Client: The target is the bacterial ribosomal silencing factor RsfS: MTKKKLITSRALATIIAQAALDIKAFDLNVIDVRKHIDFADFFVILSGRSDRQVQAICNNILDKCGKKAVSPLGVEGYNSGHWILMDFGDVIVHIFYEETRDFYALDKLWGGAPSIQLKVH

The starting binder is a nanobody: QVQLQESGGGLVQPGGSLRLSCAASGRTISTDPVSWFRQAPGKEREFVAVASWSGRHKFYADSVQGRFTVSRDDAKNTVYLQMNSLKPEDTAVYYCAINVKPDGGSPKNYWGQGTQVTVSS

Here is the predicted structure of the unmutated complex.
Amino acid sequence: MTKKKLITSRALATIIAQAALDIKAFDLNVIDVRKHIDFADFFVILSGRSDRQVQAICNNILDKCGKKAVSPLGVEGYNSGHWILMDFGDVIVHIFYEETRDFYALDKLWGGAPSIQLKVH
Amino acid sequence: QVQLQESGGGLVQPGGSLRLSCAASGRTISTDPVSWFRQAPGKEREFVAVASWSGRHKFYADSVQGRFTVSRDDAKNTVYLQMNSLKPEDTAVYYCAINVKPDGGSPKNYWGQGTQVTVSS
Repeated sequence: MTKKKLITSRALATIIAQAALDIKAFDLNVIDVRKHIDFADFFVILSGRSDRQVQAICNNILDKCGKKAVSPLGVEGYNSGHWILMDFGDVIVHIFYEETRDFYALDKLWGGAPSIQLKVH
Repeated sequence: QVQLQESGGGLVQPGGSLRLSCAASGRTISTDPVSWFRQAPGKEREFVAVASWSGRHKFYADSVQGRFTVSRDDAKNTVYLQMNSLKPEDTAVYYCAINVKPDGGSPKNYWGQGTQVTVSS
């Protein structure tokens, strides 16, 4: 993909979620944080069953977003494979190894923020 | 094996400030993020704050957003929780904790012993 495209934060979250689900990520939760923080619109939170699958989910998100000329501003925790954070600006992605997700409990931090449904297959 | 020790708790008036410290040994804090939790009497332990691997992203429970700041000092292997504008509802035992996933193994959680924070007139 050589053309730059404008993508809304919701459309970006959808591409990310679909890329993750394509390689068997699970427990997708997309949280609208616009009324709670000023640096992002959505958190996309999802799980993998092994550290290698968590890394593979991250790689597939990078690949699918890259084909639309979208790259993250940063990726943290890749080598650990138990919590990877991908910062796309308006969308923050959290990829957790299954058991690590419950420990950090990021899903529950935003008690008033709604989870939203994205059109994913 | 990781050992965590909290300090800095005490009795403070509403509107006051405290700074908690979490000193780690047996593992550097640069390898896994250290989180803060709290547990009020008769309630379940709840997440309070964590900084990402780089410290660039900081996540807070909705109830403390804007009042608490997490930080770390890698040279001292210590994580801090600065608590401002304290309310009676912040009264709890505060714990730091770390989730460690060995390569090829299941994650293990390590918890400090806790430090009491009491906010009362």

Where do they meet?

Consultant: Numbering each chain sequentially, the binder's CDR2 loop lies across target strands bearing E76, W83, L85 and D87, while CDR3 meets helical T100, F103 and Y104. Every structure and binding effect here is computed, not measured.

Client: What does the CDR3 substitution N109W do?

Consultant: It is predicted to weaken binding. Tryptophan keeps the contact with target F103 and adds Y104, but binder D32 and P33 lose hydrogen bonds and A97 loses its packing. The bulky ring may shift the fit.

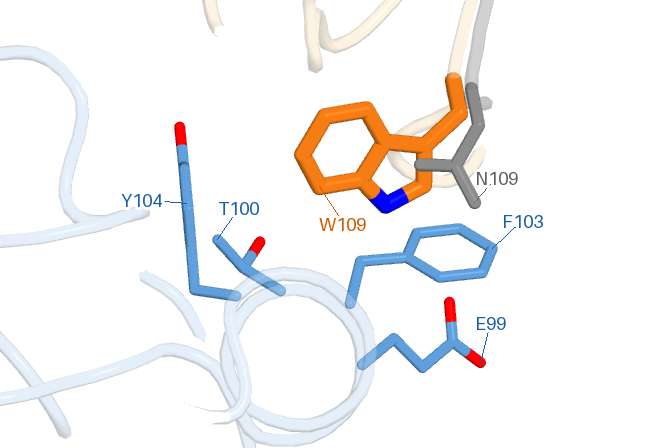
N109W near target F103 and Y104, with the old side chain gray, the new one orange and target residues blue. In every panel, a dashed line is a polar contact in that particular model; only those that persist from model to model count as bonds in the text.

Client: And P33F, in CDR1?

Consultant: This too is predicted to weaken binding. Like proline, phenylalanine rests on target W83 and makes a backbone hydrogen bond to Y104. It gains no partner, and binder D32 loses its bond to target H82.

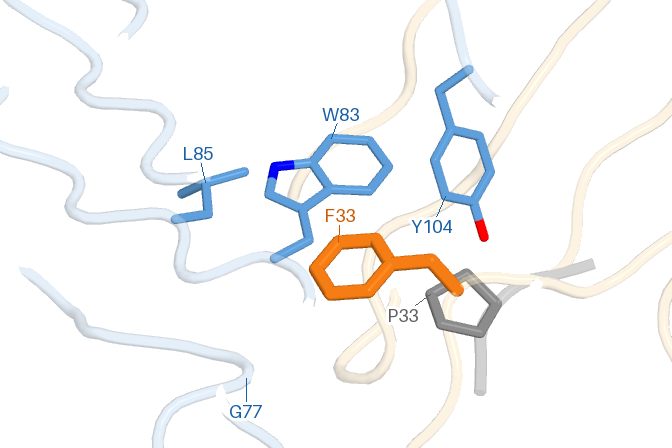
P33F beside target W83 and Y104.

Client: What about F59W+A97V, in CDR2 and CDR3?

Consultant: The pair is predicted to weaken binding greatly. Binder F59 originally nestles among target F43, W83, L85 and H94, and binder A97 meets target F103. Either enlargement could cause crowding, but there is no reliable model of this complex.

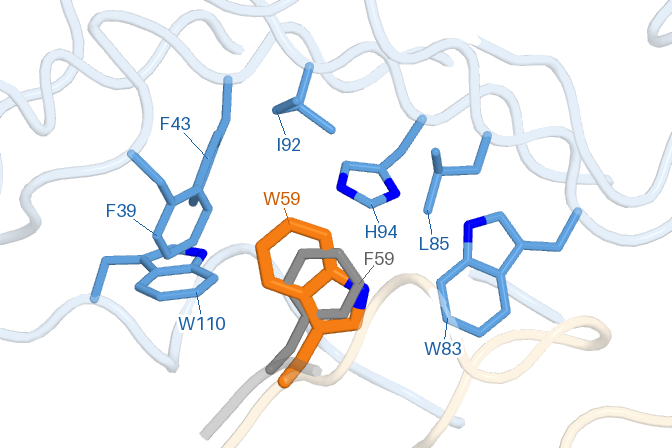
F59W among target F43, W83, L85 and H94.

Client: How does D32E+S54I fare, in CDR1 and CDR2?

Consultant: Binding is predicted to weaken. The longer glutamate loses the hydrogen bond to target H82, while isoleucine, lacking serine's hydroxyl, keeps only the backbone bond to target E76. Either loss could matter.

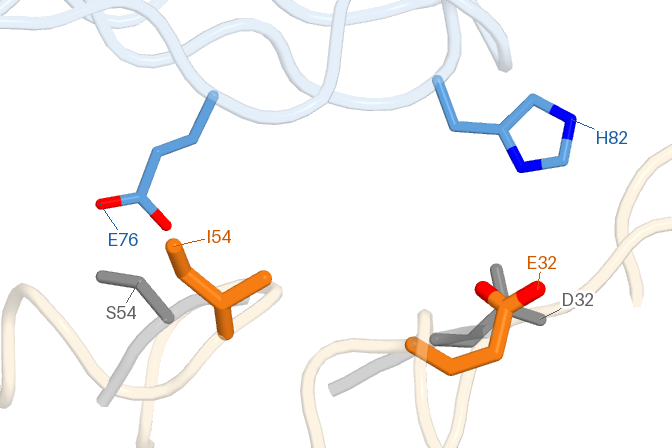
D32E and S54I with target H82 and E76.

Client: And W53G+P107L, in CDR2 and CDR3?

Consultant: This variant is predicted to strengthen binding and becomes the running best. Glycine gives up tryptophan's packing but keeps the backbone bond to target E76. Leucine lies against target H82 and Y97, where proline met Y97 and E99, and binder Y60 gains a backbone bond to target W110. Leucine may suit those rings, though neither substitution is tested alone.

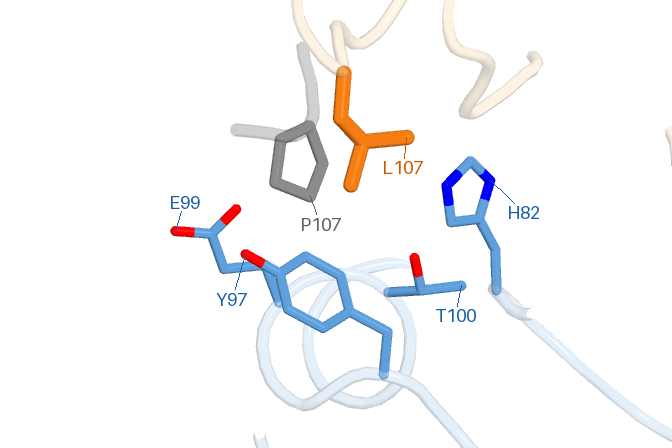
P107L near target H82, Y97 and E99.

Client: On that background, what does P33G+K58R do?

Consultant: It is predicted to weaken binding sharply. Glycine keeps the backbone bond to target Y104 but loses proline's packing against W83 and Y104, and may loosen CDR1. In CDR2, lysine only grazes target F39, and arginine finds no lasting partner.

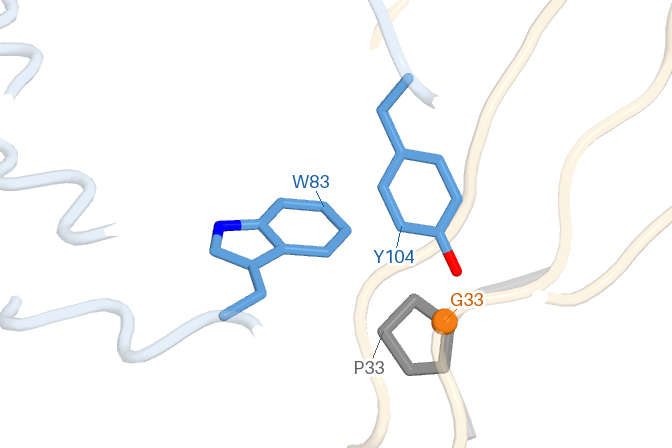
P33G beside target W83 and Y104.

Client: What about F59A+N99S?

Consultant: Binding is predicted to weaken greatly, and no dependable arrangement emerges. Alanine removes a ring that fills a largely hydrophobic patch, while serine shortens a CDR3 side chain that hydrogen-bonds to target T100. Both could contribute.

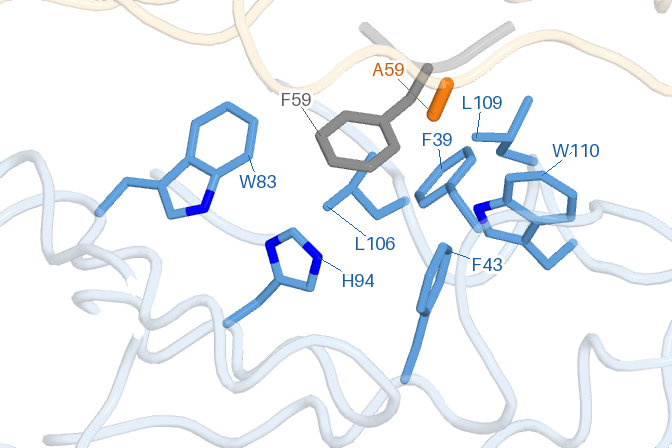
F59A among target F39, F43, W83 and H94.

Client: And A97L alone?

Consultant: That is predicted to weaken binding severely. Alanine's methyl sits against target F103, and leucine probably needs more room, although the modelled complex is too uncertain to show a clash.

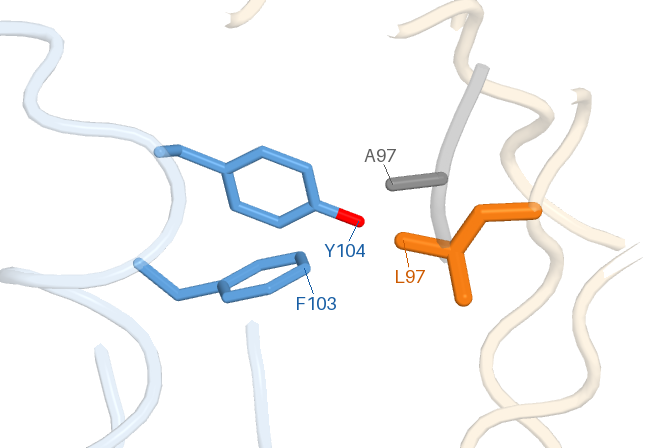
A97L next to target F103 and Y104.

Client: How about V50L+N109S?

Consultant: Together they are predicted to weaken binding markedly. In CDR2, leucine keeps valine's contacts with target W83 and Y104 and adds L106; serine still touches target F103. However, binder Y60 loses its bond to target W110, and binder F59 and N99 lose some packing, suggesting a disturbed fit.

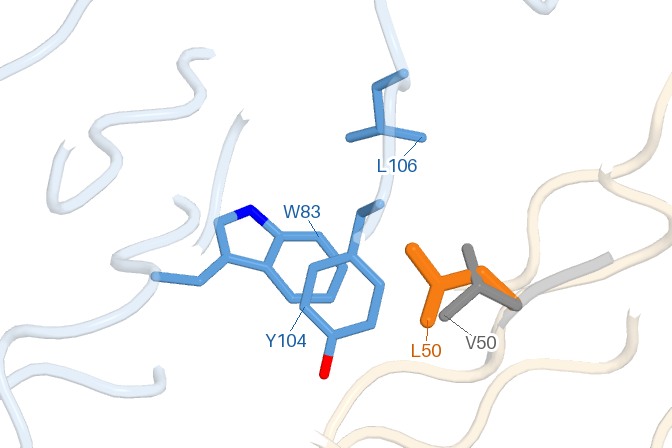
V50L with target W83, Y104 and L106.

Client: What comes of S54Y+R56K, both in CDR2?

Consultant: Binding is predicted to weaken substantially. Tyrosine loses both of serine's hydrogen bonds to target E76. Lysine packs against that glutamate, which arginine only brushes, but this apparently cannot compensate.

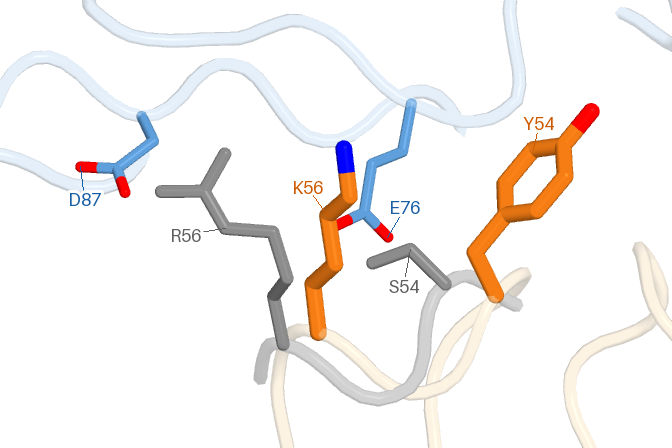
S54Y and R56K near target E76 and D87.

Client: And H57Y+V100I?

Consultant: The pair is predicted to strengthen binding, so both join the running best. In CDR2, tyrosine keeps histidine's hydrogen bond to target D87 and its packing against L85 and D87, and trades a bond to E76 for packing. Binder position 100, in CDR3, has no stable contact either way. The broader ring may cover the strands better, but its effect is not isolated.

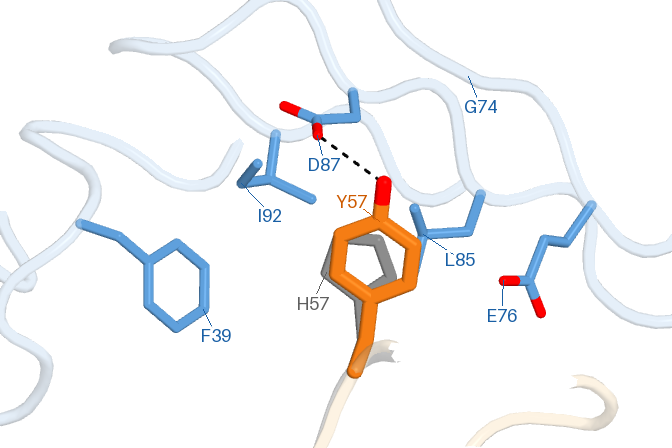
H57Y beside target E76, L85 and D87.

Client: What does N99L+N109L do from there?

Consultant: It is predicted to weaken binding. Both leucines touch target F103, but binder position 99 loses its hydrogen bond to target T100, which leucine's side chain cannot form. Target Y104 also loses packing from binder positions 35 and 99 and its bond to binder P33.

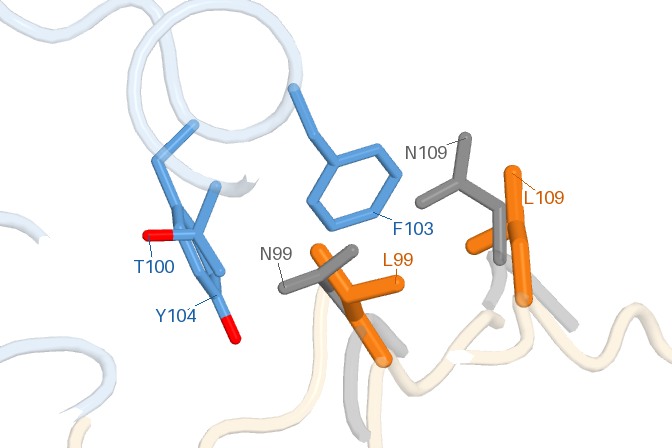
N99L and N109L with target T100, F103 and Y104.

Client: And N99D?

Consultant: Binding is predicted to weaken greatly. Aspartate retains asparagine's contacts with target T100, F103 and Y104, so these do not explain it. Burying a negative charge may be the cost.

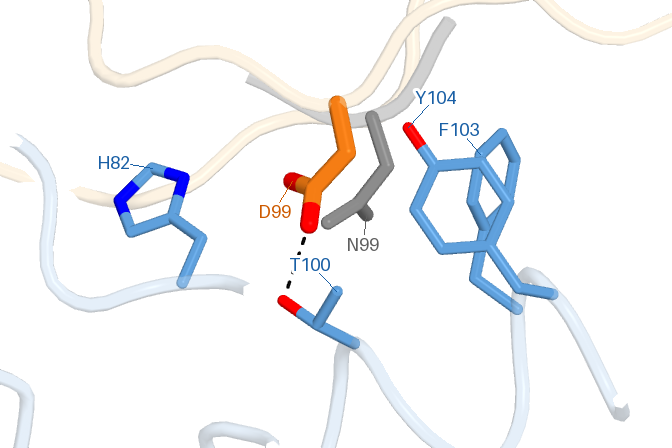
N99D near target T100, F103 and Y104.

Client: What about S52D, in CDR2?

Consultant: This substitution is predicted to weaken binding sharply. Serine hydrogen-bonds to target E76, whereas aspartate puts a like charge beside it, and binder S54 loses both its bonds there. Repulsion probably outweighs the new salt bridge from binder R56 to that glutamate.

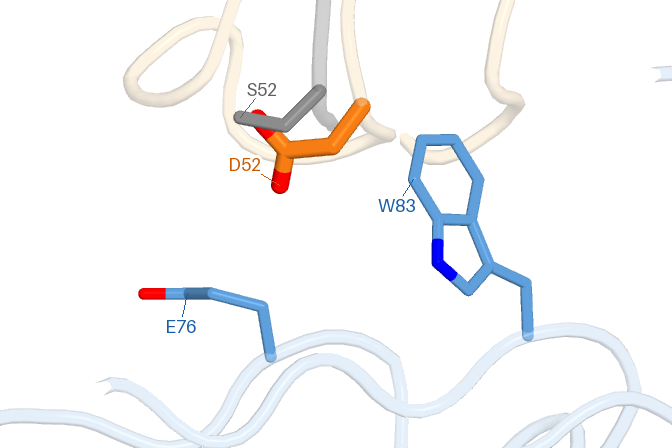
S52D beside target E76 and W83.

Client: How does V50M fare?

Consultant: It is predicted to weaken binding. Methionine keeps target W83, but both it and binder P33 lose packing against target Y104, although binder N99 gains a backbone bond there. Compact valine seems the better shape.

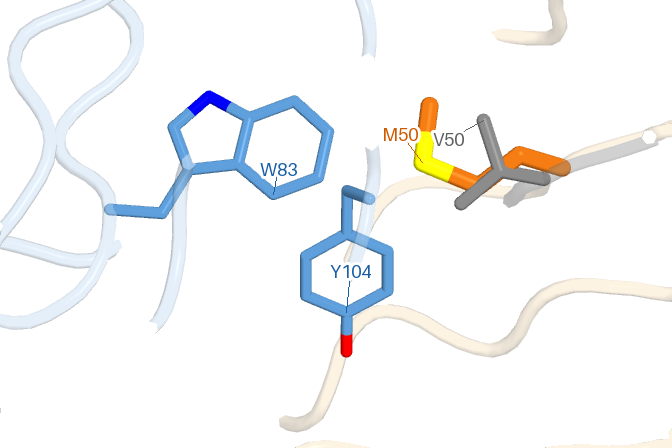
V50M with target W83 and Y104.

Client: And F59D+I98K?

Consultant: The variant is predicted to weaken binding severely. Aspartate contacts target L109 and W110 but abandons I37, F43, W83, L85 and H94, a patch probably ill suited to charge. In CDR3, lysine, like isoleucine, only skims target F103 and Y104, though it could affect the loop itself.

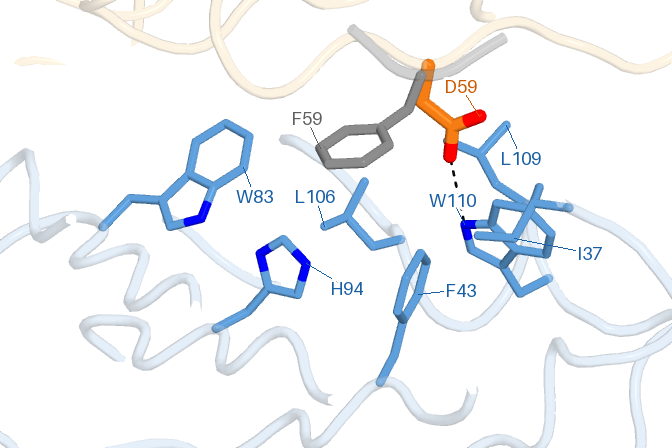
F59D among target F43, W83, L109 and W110.

Client: What about L107I+N109W?

Consultant: Binding is predicted to weaken greatly. Isoleucine keeps target H82 and Y97 but loses E99 and T100, which leucine reaches in the running best. Tryptophan again adds target Y104 while binder P33 loses its bond there, suggesting that the large ring displaces useful contacts.

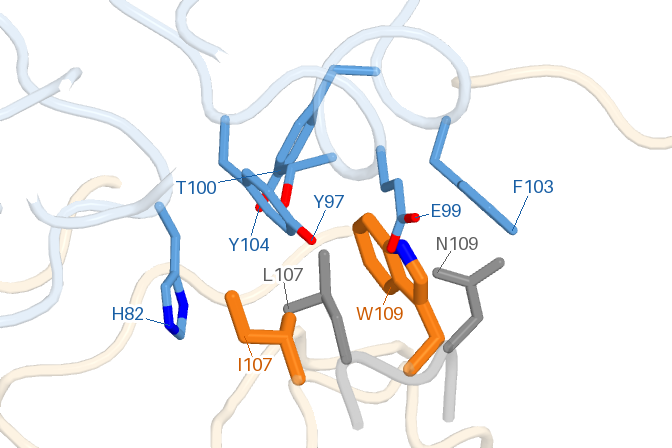
L107I and N109W near target H82, Y97, F103 and Y104.

Client: And T31G, in CDR1?

Consultant: It is predicted to strengthen binding and is kept. Neither residue has a lasting target contact. Elsewhere, binder G53 and N99 gain backbone bonds to target E76 and Y104 respectively, while binder V50 loses contact with Y104. Glycine's flexibility may let the loops settle.

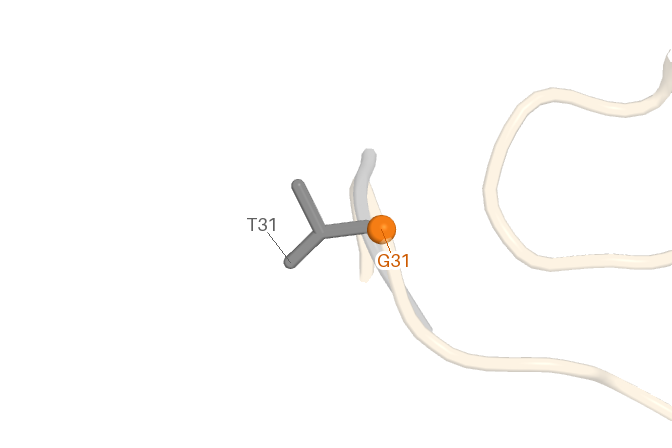
T31G, with no target residue close enough to be drawn.

Client: Which design is best overall?

Consultant: The combination T31G+W53G+H57Y+V100I+P107L, which is predicted to strengthen binding greatly over the start and has a confidently modelled interface: QVQLQESGGGLVQPGGSLRLSCAASGRTISGDPVSWFRQAPGKEREFVAVASGSGRYKFYADSVQGRFTVSRDDAKNTVYLQMNSLKPEDTAVYYCAINIKPDGGSLKNYWGQGTQVTVSS

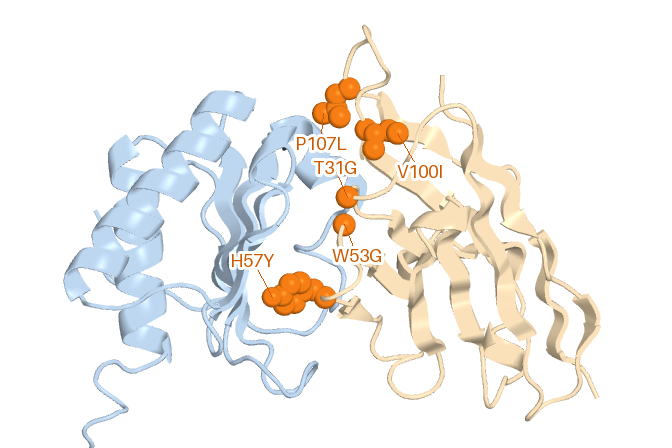
The final complex, with the target pale blue, the binder pale orange and side chains that differ from the start as orange spheres.

Client: So what does this target want from a binder?

Consultant: On the target's strands, the predictions favor binder F59 in the hydrophobic patch, Y57 over target L85 and D87, and small hydroxyl donors, binder S52 and S54, around target E76. Near target F103 and Y104 they favor a small residue at binder 97 and neutral asparagines at 99 and 109. Compact binder P33 and V50 cover target W83, binder L107 meets target H82 and Y97, and glycine suits binder 31 and 53. The preferences at 53, 54, 57, 59 and 107 rest on paired substitutions, so they are less certain.

The predictions disfavor negative charge at binder 52, 99 and probably 59, and extra bulk at 33, 50, 97 and 109. They favor preserving the existing hydrogen bonds and close packing over reaching for one more contact with a larger side chain.